Target, a hydroxymethylpyrimidine/phosphomethylpyrimidine kinase from Lactobacillales: MITIPQVVTIAGIDSSGGAGINADMKTFHNQKVYSATIVTGLTAQNTYGVQEILPTNKDFILAQFDSVFSDLEISAAKTGALFDTAQVEGVIQGLKKYKPKHLVVDPVMVAKGGAILLTKEAIDLIKDELLPLAELVTPNLEEAEVMTGYQITDENSLLSALHDIQKLGAKNVLIKGGHGQGELVRDYLLLTDGSVSTYDSKRLLTERTHGTGDTLSSYITAHLAIGESLREIMPNAKAFISEAISKTIMVGHGHGPLNHWVNIND
Starting binder, a minibinder of 74 residues: SKFDEFMKMFSRLLDDDDAKYEIDIKNLDEDDEDIDEEDSNYRVTLRNLNDPDEEIAVDVPYKELMKIIAEGLQ

This is the structural model for those sequences.
């Protein structure tokens, strides 16, 4: 008998296969954890973009929570795209009911260029009710600006944003893509003990980066379920993302996916 | 249509790496407890922060709001 950690991804289905639950499942499989899914919505999507969305209604989200958690021993969960207030409410209610040991929130709320894609009501629910449940929240810079209500223009304001987001209730905060210079991208991790660590990576000049945020948050979720600390996880998470981007696969004619077959542990 | 003009502007701004813009979404029926989100109308305003004269607002039903959200999530 082989015992493996069991996790759940709470996100949308990407019909192109590159992001959302699809990226999460491939990442979890690569990292040898068993993944269930709670589908918040379907997209009609290809490597050029998203053509349609069919959000999952709140009752069916809750039914999926009940089905998964009544049978599986889920030790870690992550959230991705939640779409709208009804989905946010259903996800919050399911998480409060079942309380997985580890929760990673990827607070997907902005388009490329920082445009907010959620209603104010949905944003407020995420800040007031979802973040307090999170062991880790992983905003990008623009999402961090939405959460704090101010612009992040330098390292001092970024460090303030880390602490202000933590005050919203998340235990640990990872702001992605802070003040990198040119060819470097810097991520900032604030832990519950108040320490801040930074993780630098090379900015890779490719358009085949679809699913990067999803892959990062699911990689972290897998290793929390394995029993690793965030400090142990982060260097390998960054290495995995860099390998998955650089070992290009030729899928689609637009913004193609990461390579989820890579292995940094050979 | 004004929706088509909105989507054209939004797609252009999404493709421009130097663009700075914002979207505001307001539920126009939020004070009516008898109207569910799926039956509500929404005002969506798109503002080009690099050109204050470039702004467009549309009033759309839920289905068109979802299409705007879909365009932005790619």
């Amino acid at each position: 008998m082989i015992t493996i950690p069991q996790v759940v991804t709470i996100a949308g289905i990407d019909s192109s296969g590159g992001a959302g639950i699809n990226a999460d499942m491939k990442t979890f499989h690569n990292q040898k954890v068993y993944s269930a899914t709670i589908v918040t919505g379907l997209t009609a999507q290809n490597t050029y973009g998203v053509q349609e969305i069919l959000p999952t209604n709140k009752d069916f989200i809750l039914a999926q929570f009940d089905s998964v958690f009544s049978d599986l021993e889920i030790s870690a969960a992550k959230t991705g795209a939640l779409f709208d207030t009804a989905q946010v409410e259903g996800v919050i209610q399911g998480l409060k009911k079942y309380k997985p040991k580890h929760l990673v929130v990827d607070p997907v709320m902005v388009a490329k260029g920082g445009a907010i894609l959620l209603t104010k009501e949905a944003i407020d629910l995420i800040k007031d009710e979802l973040l307090p449940l999170a062991e880790l929240v992983t905003p990008n810079l623009e999402e961090a600006e939405v959460m704090t209500g101010y612009q992040i223009t330098d390292e001092n304001s970024l460090l303030s944003a880390l602490h202000d987001i933590q005050k919203l209730g998340a235990k640990n905060v990872l702001i992605k893509g802070g003040h990198g210079q040119g060819e470097l991208v810097r991520d900032y991790l604030l832990l519950t003990d108040g320490s801040v660590s930074t993780y630098d990576s090379k900015r890779l000049l490719t358009e085949r980066t679809h699913g990067t945020g999803d892959t990062l948050s699911s990689y972290i979720t897998a290793h929390l379920a394995i029993g690793e600390s965030l400090r142990e996880i982060m260097p390998n998470a960054k290495a995995f993302i860099s390998e998955a981007i650089s070992k290009t696969i030729m899928v689609g004619h637009g913004h193609g996916p990461l390579n989820h077959w890579v292995n940094i542990n050979d | 249509s004004k929706f088509d003009e909105f989507m054209k502007m939004f797609s252009r701004l999404l493709d421009d790496d130097d663009a700075k813009y914002e979207i505001d979404i307001k539920n126009l029926d939020e004070d009516d407890e008898d109207i569910d989100e799926e039956d509500s109308n929404y005002r969506v305003t798109l503002r080009n922060l690099n050109d204050p004269d470039e702004e467009i607002a549309v009033d759309v039903p839920y289905k068109e709001l979802m299409k705007i959200i879909a365009e932005g999530l790619q």

The target is an enzyme of thiamine (vitamin B1) synthesis. Every structure and every outcome described here was computed, and none was measured in a laboratory.

The binder was placed over a shallow, mixed site. One side of it was a target strand running from Gln45 to Pro55, with Val50 and Ile53 offering greasy surface and Glu52 a negative charge. Beside it lay the loop pair Phe83 and Asp84. The other side was the loop from Val108 to Leu117, with oily residues at both ends and Lys112, Gly113, Gly114 and Ala115 between them. His255 sat at the edge.

The starting binder met this site with three pieces. Its first strand, through Tyr21, Ile23 and Ile25, ran along the target's Lys112 to Thr119 region. Its second helix carried Tyr62, Met66, Ala70 and Leu73, which faced Asp84, Pro55, Val50 with Ile53, and Leu117 in turn. In a binder loop, Glu37 sat near the target's Asp84 and Glu121, an uncomfortable grouping of negative charges. Each mutant below was built on the best design so far and compared with it.

The first mutant was Gly72 to Tyr, late in the binder's second helix. Gly72 made only slight contact with the target's Ala111, Lys112 and Leu117. The swap was predicted to weaken binding. The model gave no reliable placement for Tyr72, so its contacts cannot be read. A likely reason is size: a bulky ring had to fit where there had been no side chain at all. The starting design was kept.

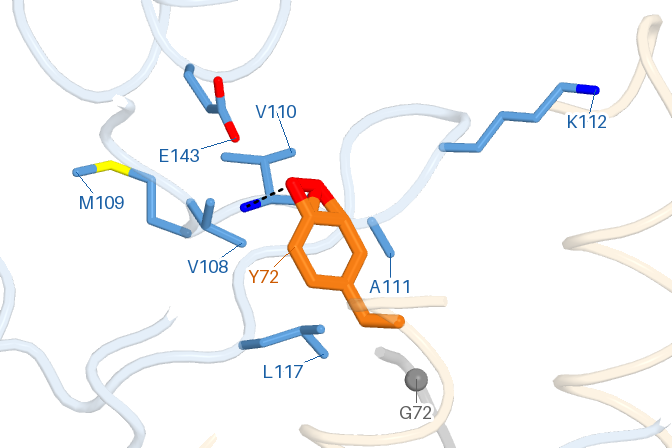
Close-up of Gly72 to Tyr, with the old side chain in gray, the new one in orange and target residues, including Ala111, Lys112 and Leu117, in blue. Only one of the repeated predictions is pictured each time, with dashes for its possible hydrogen bonds; the description keeps to bonds found in a majority of the models.

Next came Tyr21 to His, on the binder's first strand. The side chain of Tyr21 hydrogen-bonded to the backbone of the target's Lys112, and its ring lay against Gly113 and Ala115. Predicted binding stayed about the same. His21 kept all of those contacts and added a backbone-to-backbone hydrogen bond with Gly113, while the binder's Glu37 gained a hydrogen bond to Thr85. One polar aromatic ring probably stood in well for another. The starting design was still the one to build on.

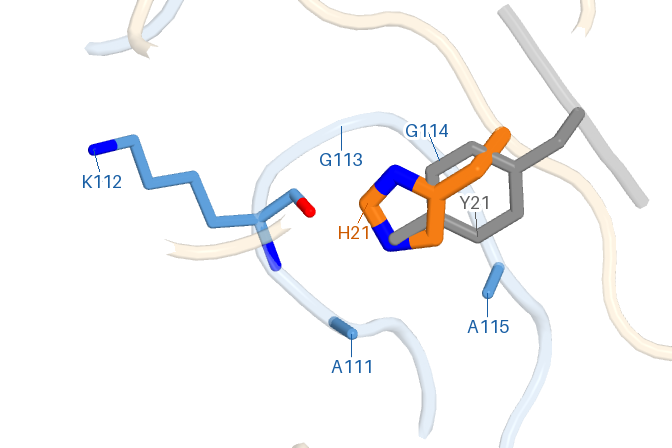
Close-up of Tyr21 to His beside the target's Lys112, Gly113 and Ala115.

The same position was then changed from Tyr21 to Ser, which put the ring's contacts with Lys112, Gly113 and Ala115 at stake. This swap was predicted to strengthen binding, and the mutant became the best design so far. Ser21 paired backbone to backbone with the target's Gly113 and Ala115. Elsewhere, the backbone of the binder's Leu14 bonded to Lys112, Asp15 bonded to His255, and the side chain of Lys67 bonded to the backbone of Gln51. Contacts from Glu37 to Thr85 and from Gln74 to Gly49 were lost. Perhaps the small side chain let the strands sit closer.

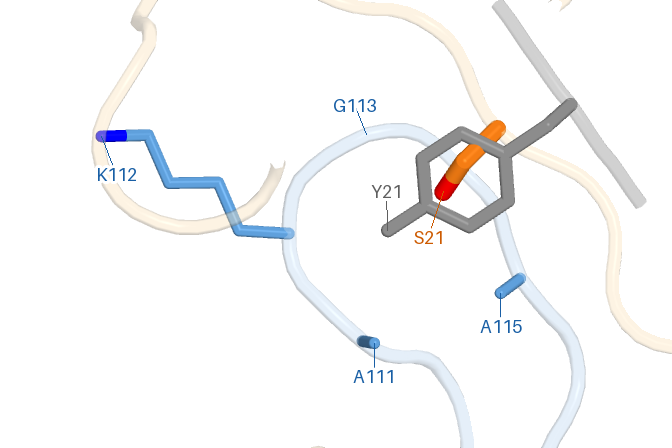
Close-up of Tyr21 to Ser beside the target's Lys112, Gly113 and Ala115.

Glu38 to Arg followed, in the binder loop next to Glu37. Glu38 had no steady contact with the target. The mutant was predicted to diminish binding, so Glu38 stayed. Arg38 did find a partner, its side chain bonding to the backbone of the target's Pro55, but the whole binder shifted. Some packing was gained around Thr119, Ile53 and Gly49, while the Asp15 bond to His255 and the contact between Met66 and Asp84 disappeared. The contacts alone do not settle why the balance was unfavorable.

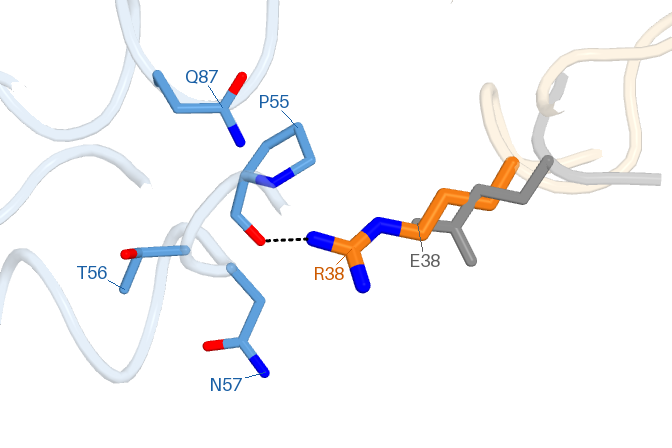
Close-up of Glu38 to Arg near the target's Pro55, Thr56 and Asn57.

Leu73 to Phe tested the end of the second helix, where the binder's Leu73 nestled among the target's Val108, Met109 and Leu117. Binding was predicted to weaken, and Leu73 was retained. Phe73 had no dependable modelled position, so there are no new contacts to interpret. The ring may simply have been too large for a space that leucine filled.

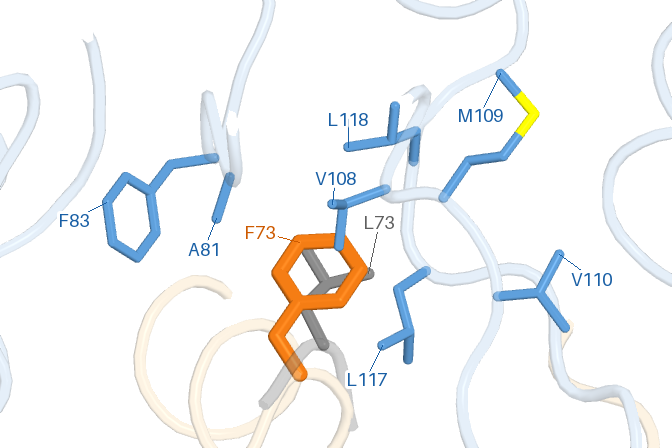
Close-up of Leu73 to Phe among the target's Val108, Met109 and Leu117.

The next mutant combined two swaps, Lys20 to Arg and Lys67 to Glu. Lys20, in a binder loop, lightly brushed the target's Gly113 and Glu142. Lys67, on the second helix, paired with the charge of Glu52, lay along Gln51 and bonded to its backbone. Together the swaps were predicted to diminish binding, and neither was kept. Arg20 formed a salt bridge with the target's Glu145, but Glu67 held no steady contact, and bonds from Leu14, Asp15 and Tyr62 were lost. Placing a negative charge near Glu52 probably hurt, though the pair was not tested separately.

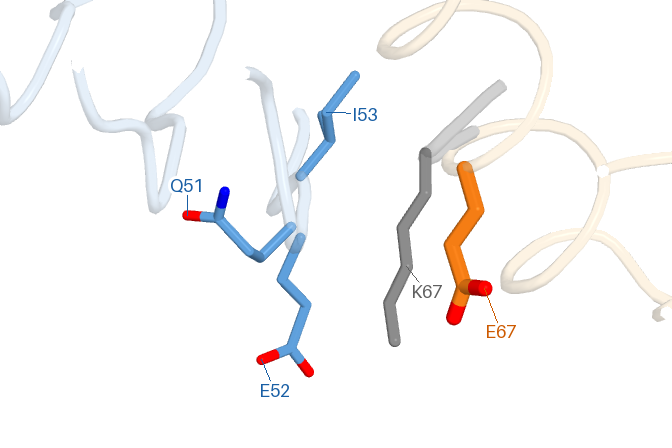
Close-up of Lys67 to Glu beside the target's Gln51, Glu52 and Ile53.

Another double mutant joined Leu14 to Phe with Ile69 to Val. The binder's Leu14, on its first helix, rested against the target's Lys112 and bonded to it through its own backbone. Ile69, on the second helix, only grazed Phe83 and Leu117. This pair was predicted to weaken binding by a large margin, and the previous design stood. Neither new side chain was placed reliably. The added bulk of Phe14 is one possible cause, but this mutant cannot separate the two swaps.

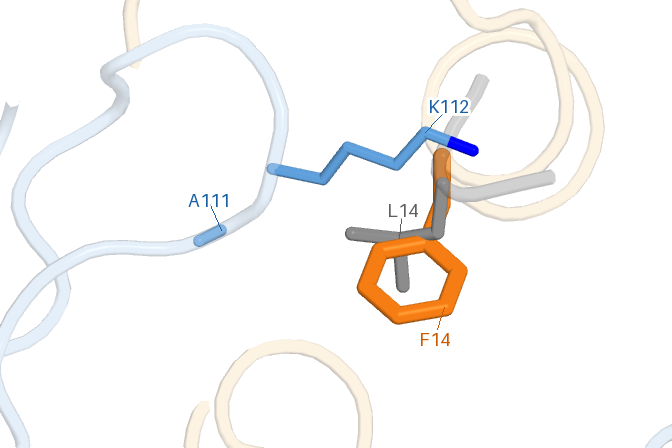
Close-up of Leu14 to Phe beside the target's Ala111 and Lys112.

Glu22 to Ser changed a residue on the binder's first strand that had only a passing contact with the target's Ala115. Predicted binding was essentially unchanged, so the swap was not carried forward. Ser22 had the same faint contact, and the binder's Leu73 gained one with Phe83. A side chain that does little at the interface can probably be changed at little cost.

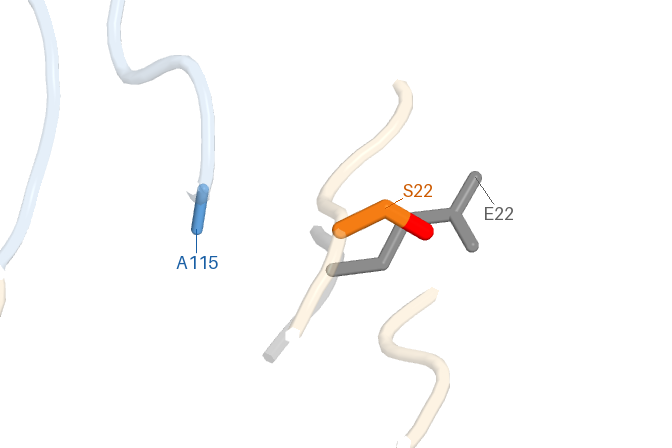
Close-up of Glu22 to Ser beside the target's Ala115.

Lys67 came up again, this time as Lys67 to Leu. The swap put at risk the salt bridge with the target's Glu52 and the bond to the backbone of Gln51. It was predicted to boost binding, and Leu67 entered the best design so far. The new side chain lay against Val50 and Glu52, and the binder's Gln74 regained contact with Gly49. An oily side chain probably suited the neighborhood of Val50 well enough to outweigh the lost polar bonds.

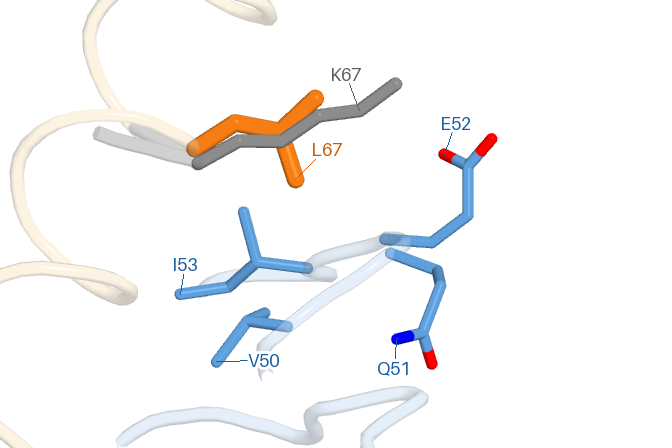
Close-up of Lys67 to Leu beside the target's Val50, Gln51, Glu52 and Ile53.

Leu14 to Arg was then paired with Glu71 to Gln. Leu14 still contacted the target's Lys112 through both side chain and backbone, and the side chain of Glu71, on the second helix, bonded to the backbone of Val50. The pair was predicted to diminish binding and was dropped. Arg14 touched Tyr48 and Lys112 only lightly, while Gln71 kept its bond and also reached Gly49. Arginine beside the positively charged Lys112 is the likelier problem, but the swaps were not tested apart.

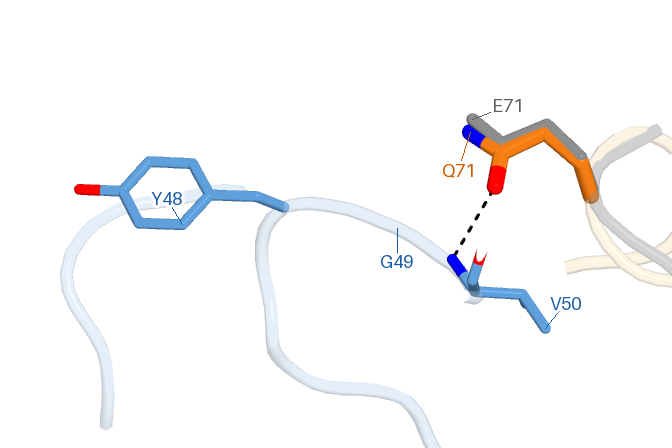
Close-up of Glu71 to Gln beside the target's Tyr48, Gly49 and Val50.

Glu30 to Ala lay in a binder loop that had no steady contact with the target. Predicted binding held level, and Glu30 was left in place. Ala30 made no contact either, which fits a position away from the interface.

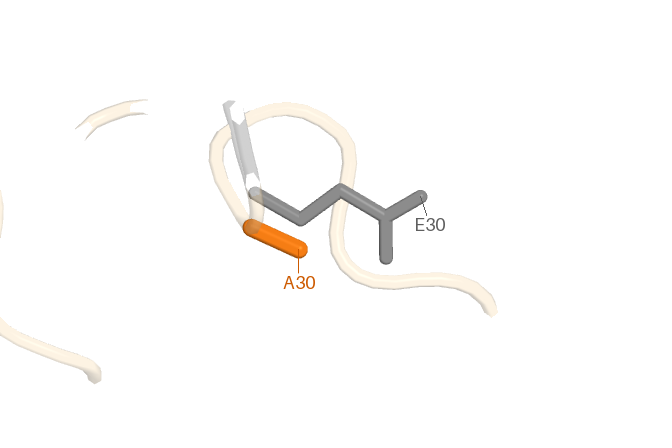
Close-up of Glu30 to Ala, with no target residue near enough to be drawn.

Met66 to Lys struck the middle of the second helix, where the binder's Met66 lay against the target's Ile53, Pro55, Phe83 and Asp84. The mutant was predicted to bind far more weakly, and Met66 stayed. Lys66 could not be placed with confidence. Although Asp84 was nearby, a charged side chain was probably a poor replacement for methionine against so much nonpolar surface.

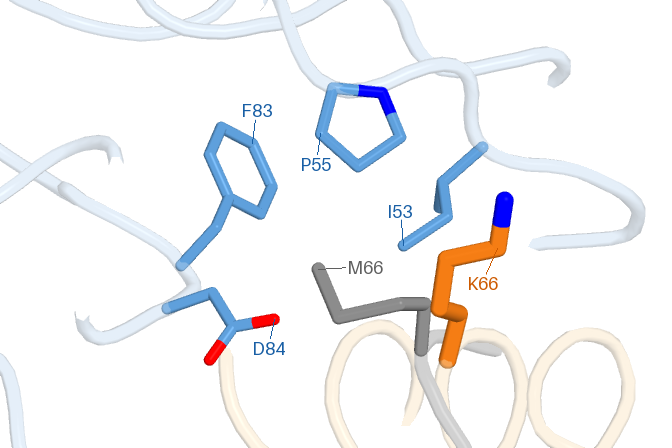
Close-up of Met66 to Lys among the target's Ile53, Pro55, Phe83 and Asp84.

Gly72 to Leu returned to the glycine that lightly touched the target's Ala111, Lys112 and Leu117. Predicted binding fell sharply, so the glycine remained. Leu72 had no trustworthy position in the model. As with tyrosine here, the likely trouble was a side chain of any real size.

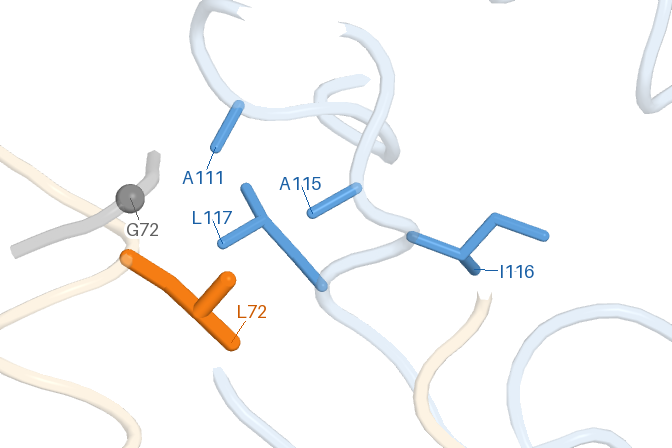
Close-up of Gly72 to Leu beside the target's Ala111, Ala115, Ile116 and Leu117.

Tyr62 to Phe removed a single hydroxyl from the second helix, the group with which the binder's Tyr62 hydrogen-bonded to the target's Asp84. The swap was predicted to weaken binding, and Tyr62 was kept. Phe62 still lay against Asp84 but could not form that bond, which probably explains much of the loss. Met66 also lost its contact with Phe83.

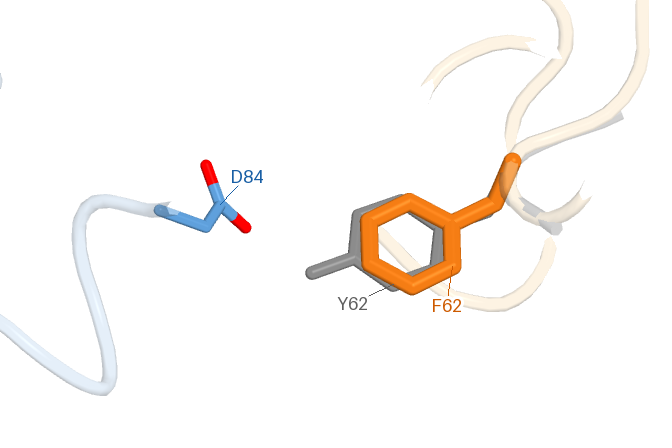
Close-up of Tyr62 to Phe beside the target's Asp84.

A further double mutant put Ser21 to Val together with Leu73 to Val. Ser21 paired through its backbone with the target's Gly113 and Ala115, and Leu73 filled the space by Val108, Met109 and Leu117. Binding was predicted to weaken greatly, and both original residues stayed. Val21 kept the backbone pairing and added side-chain contact, whereas Val73 no longer reached Met109. The shorter side chain at 73 may have left space unfilled, but the share of each swap is unknown.

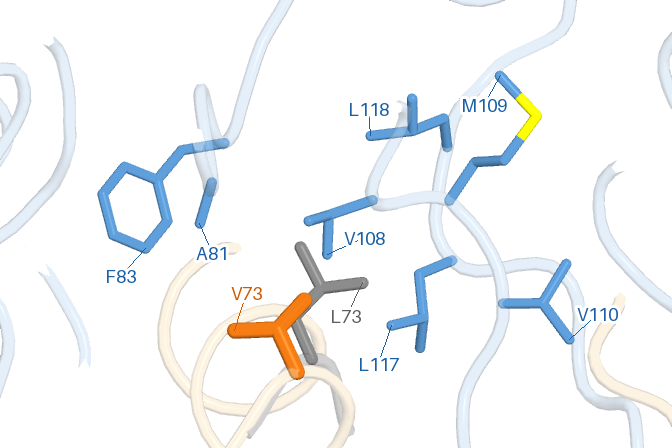
Close-up of Leu73 to Val among the target's Val108, Met109 and Leu117.

Glu22 to Ser then reappeared alongside Ile69 to Val. Glu22 only skimmed the target's Ala115, and Ile69 made weak contact with Phe83 and Leu117. Together they were predicted to strengthen binding, and both were carried forward. Ser22 did no more than Glu22 had, while Val69 settled against Phe83 as Met66 let go of it. Since the serine alone had changed little in an earlier version, the smaller valine may have contributed more, but it was never tested alone.

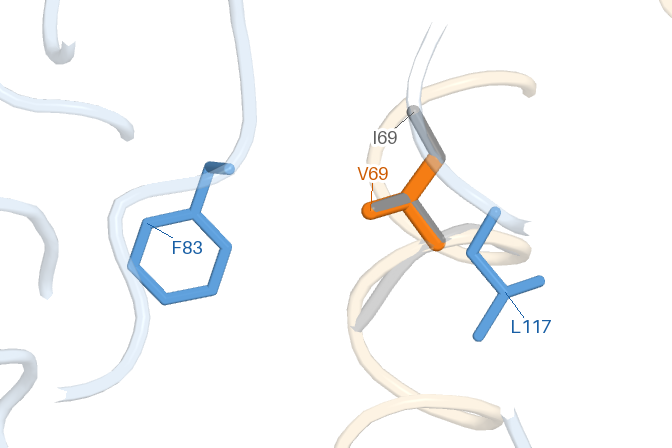
Close-up of Ile69 to Val beside the target's Phe83 and Leu117.

Glu38 to Arg and Leu73 to Phe were also tried as a pair. Glu38 still had no steady partner, and Leu73 still sat by the target's Val108, Met109 and Leu117. The pair was predicted to diminish binding and was set aside. Arg38 merely grazed Asn57. Phe73 was now placed reliably and touched more of the pocket, including Ala81, Phe83 and Leu118, while Asp15 lost His255 and Gln74 lost its bond to Gln45. Wider contact did not bring a better prediction, and the contacts do not show why.

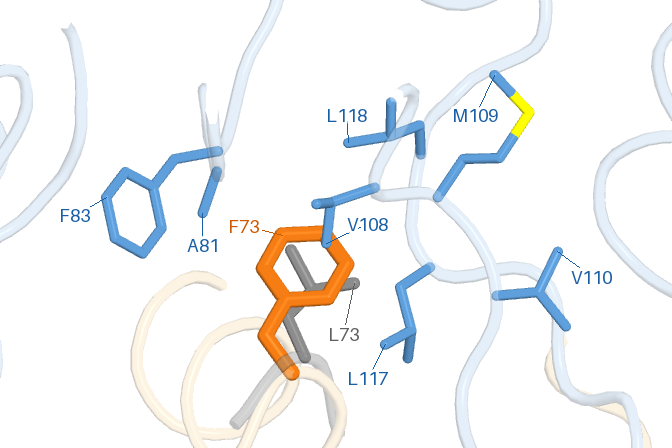
Close-up of Leu73 to Phe among the target's Ala81, Phe83, Val108, Met109, Leu117 and Leu118.

That left the mutant with Ser21, Ser22, Leu67 and Val69 as the best overall, predicted to bind far more strongly than the starting design: SKFDEFMKMFSRLLDDDDAKSSIDIKNLDEDDEDIDEEDSNYRVTLRNLNDPDEEIAVDVPYKELMLIVAEGLQ

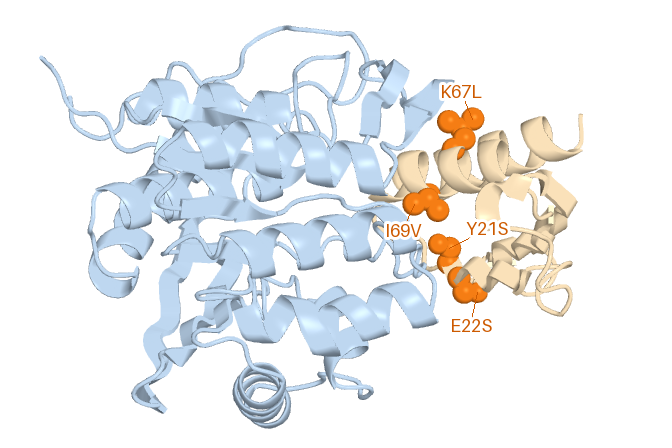
The whole final complex, with the target in pale blue, the binder in pale orange and the side chains that differ from the start as orange spheres.

For this target, the predictions favor a binder whose second helix presents a mostly oily face with a few well-placed polar groups. Leu73 should stay leucine: phenylalanine and valine both did worse, although only phenylalanine was tried alone. Met66 needs to remain nonpolar against Pro55 and its neighbors. Leucine at 67 was favored over lysine, and glutamate, tested only with another swap, fared poorly near Glu52. Valine at 69 looks suitable against Phe83, with the doubt that it succeeded only alongside Ser22 and failed alongside Phe14.

Polar groups earn their place where they have a definite partner. Tyr62 needs its hydroxyl for Asp84. On the first strand, position 21 favored a small serine, with the backbone pairing to Gly113 and Ala115. At position 14, leucine beside Lys112 outlasted both phenylalanine and arginine, though each was tested with a second swap.

The things to avoid are side chains at Gly72, where both tyrosine and leucine were unfavorable, a lysine in the oily patch at 66, and arginine at 38, which lost out alone and in a pair. Positions 22 and 30 tolerated change when altered alone, so they offer freedom but little predicted gain. Glu37 still sits near Asp84 and Glu121, and no swap tested whether relieving that crowding of negative charge would help.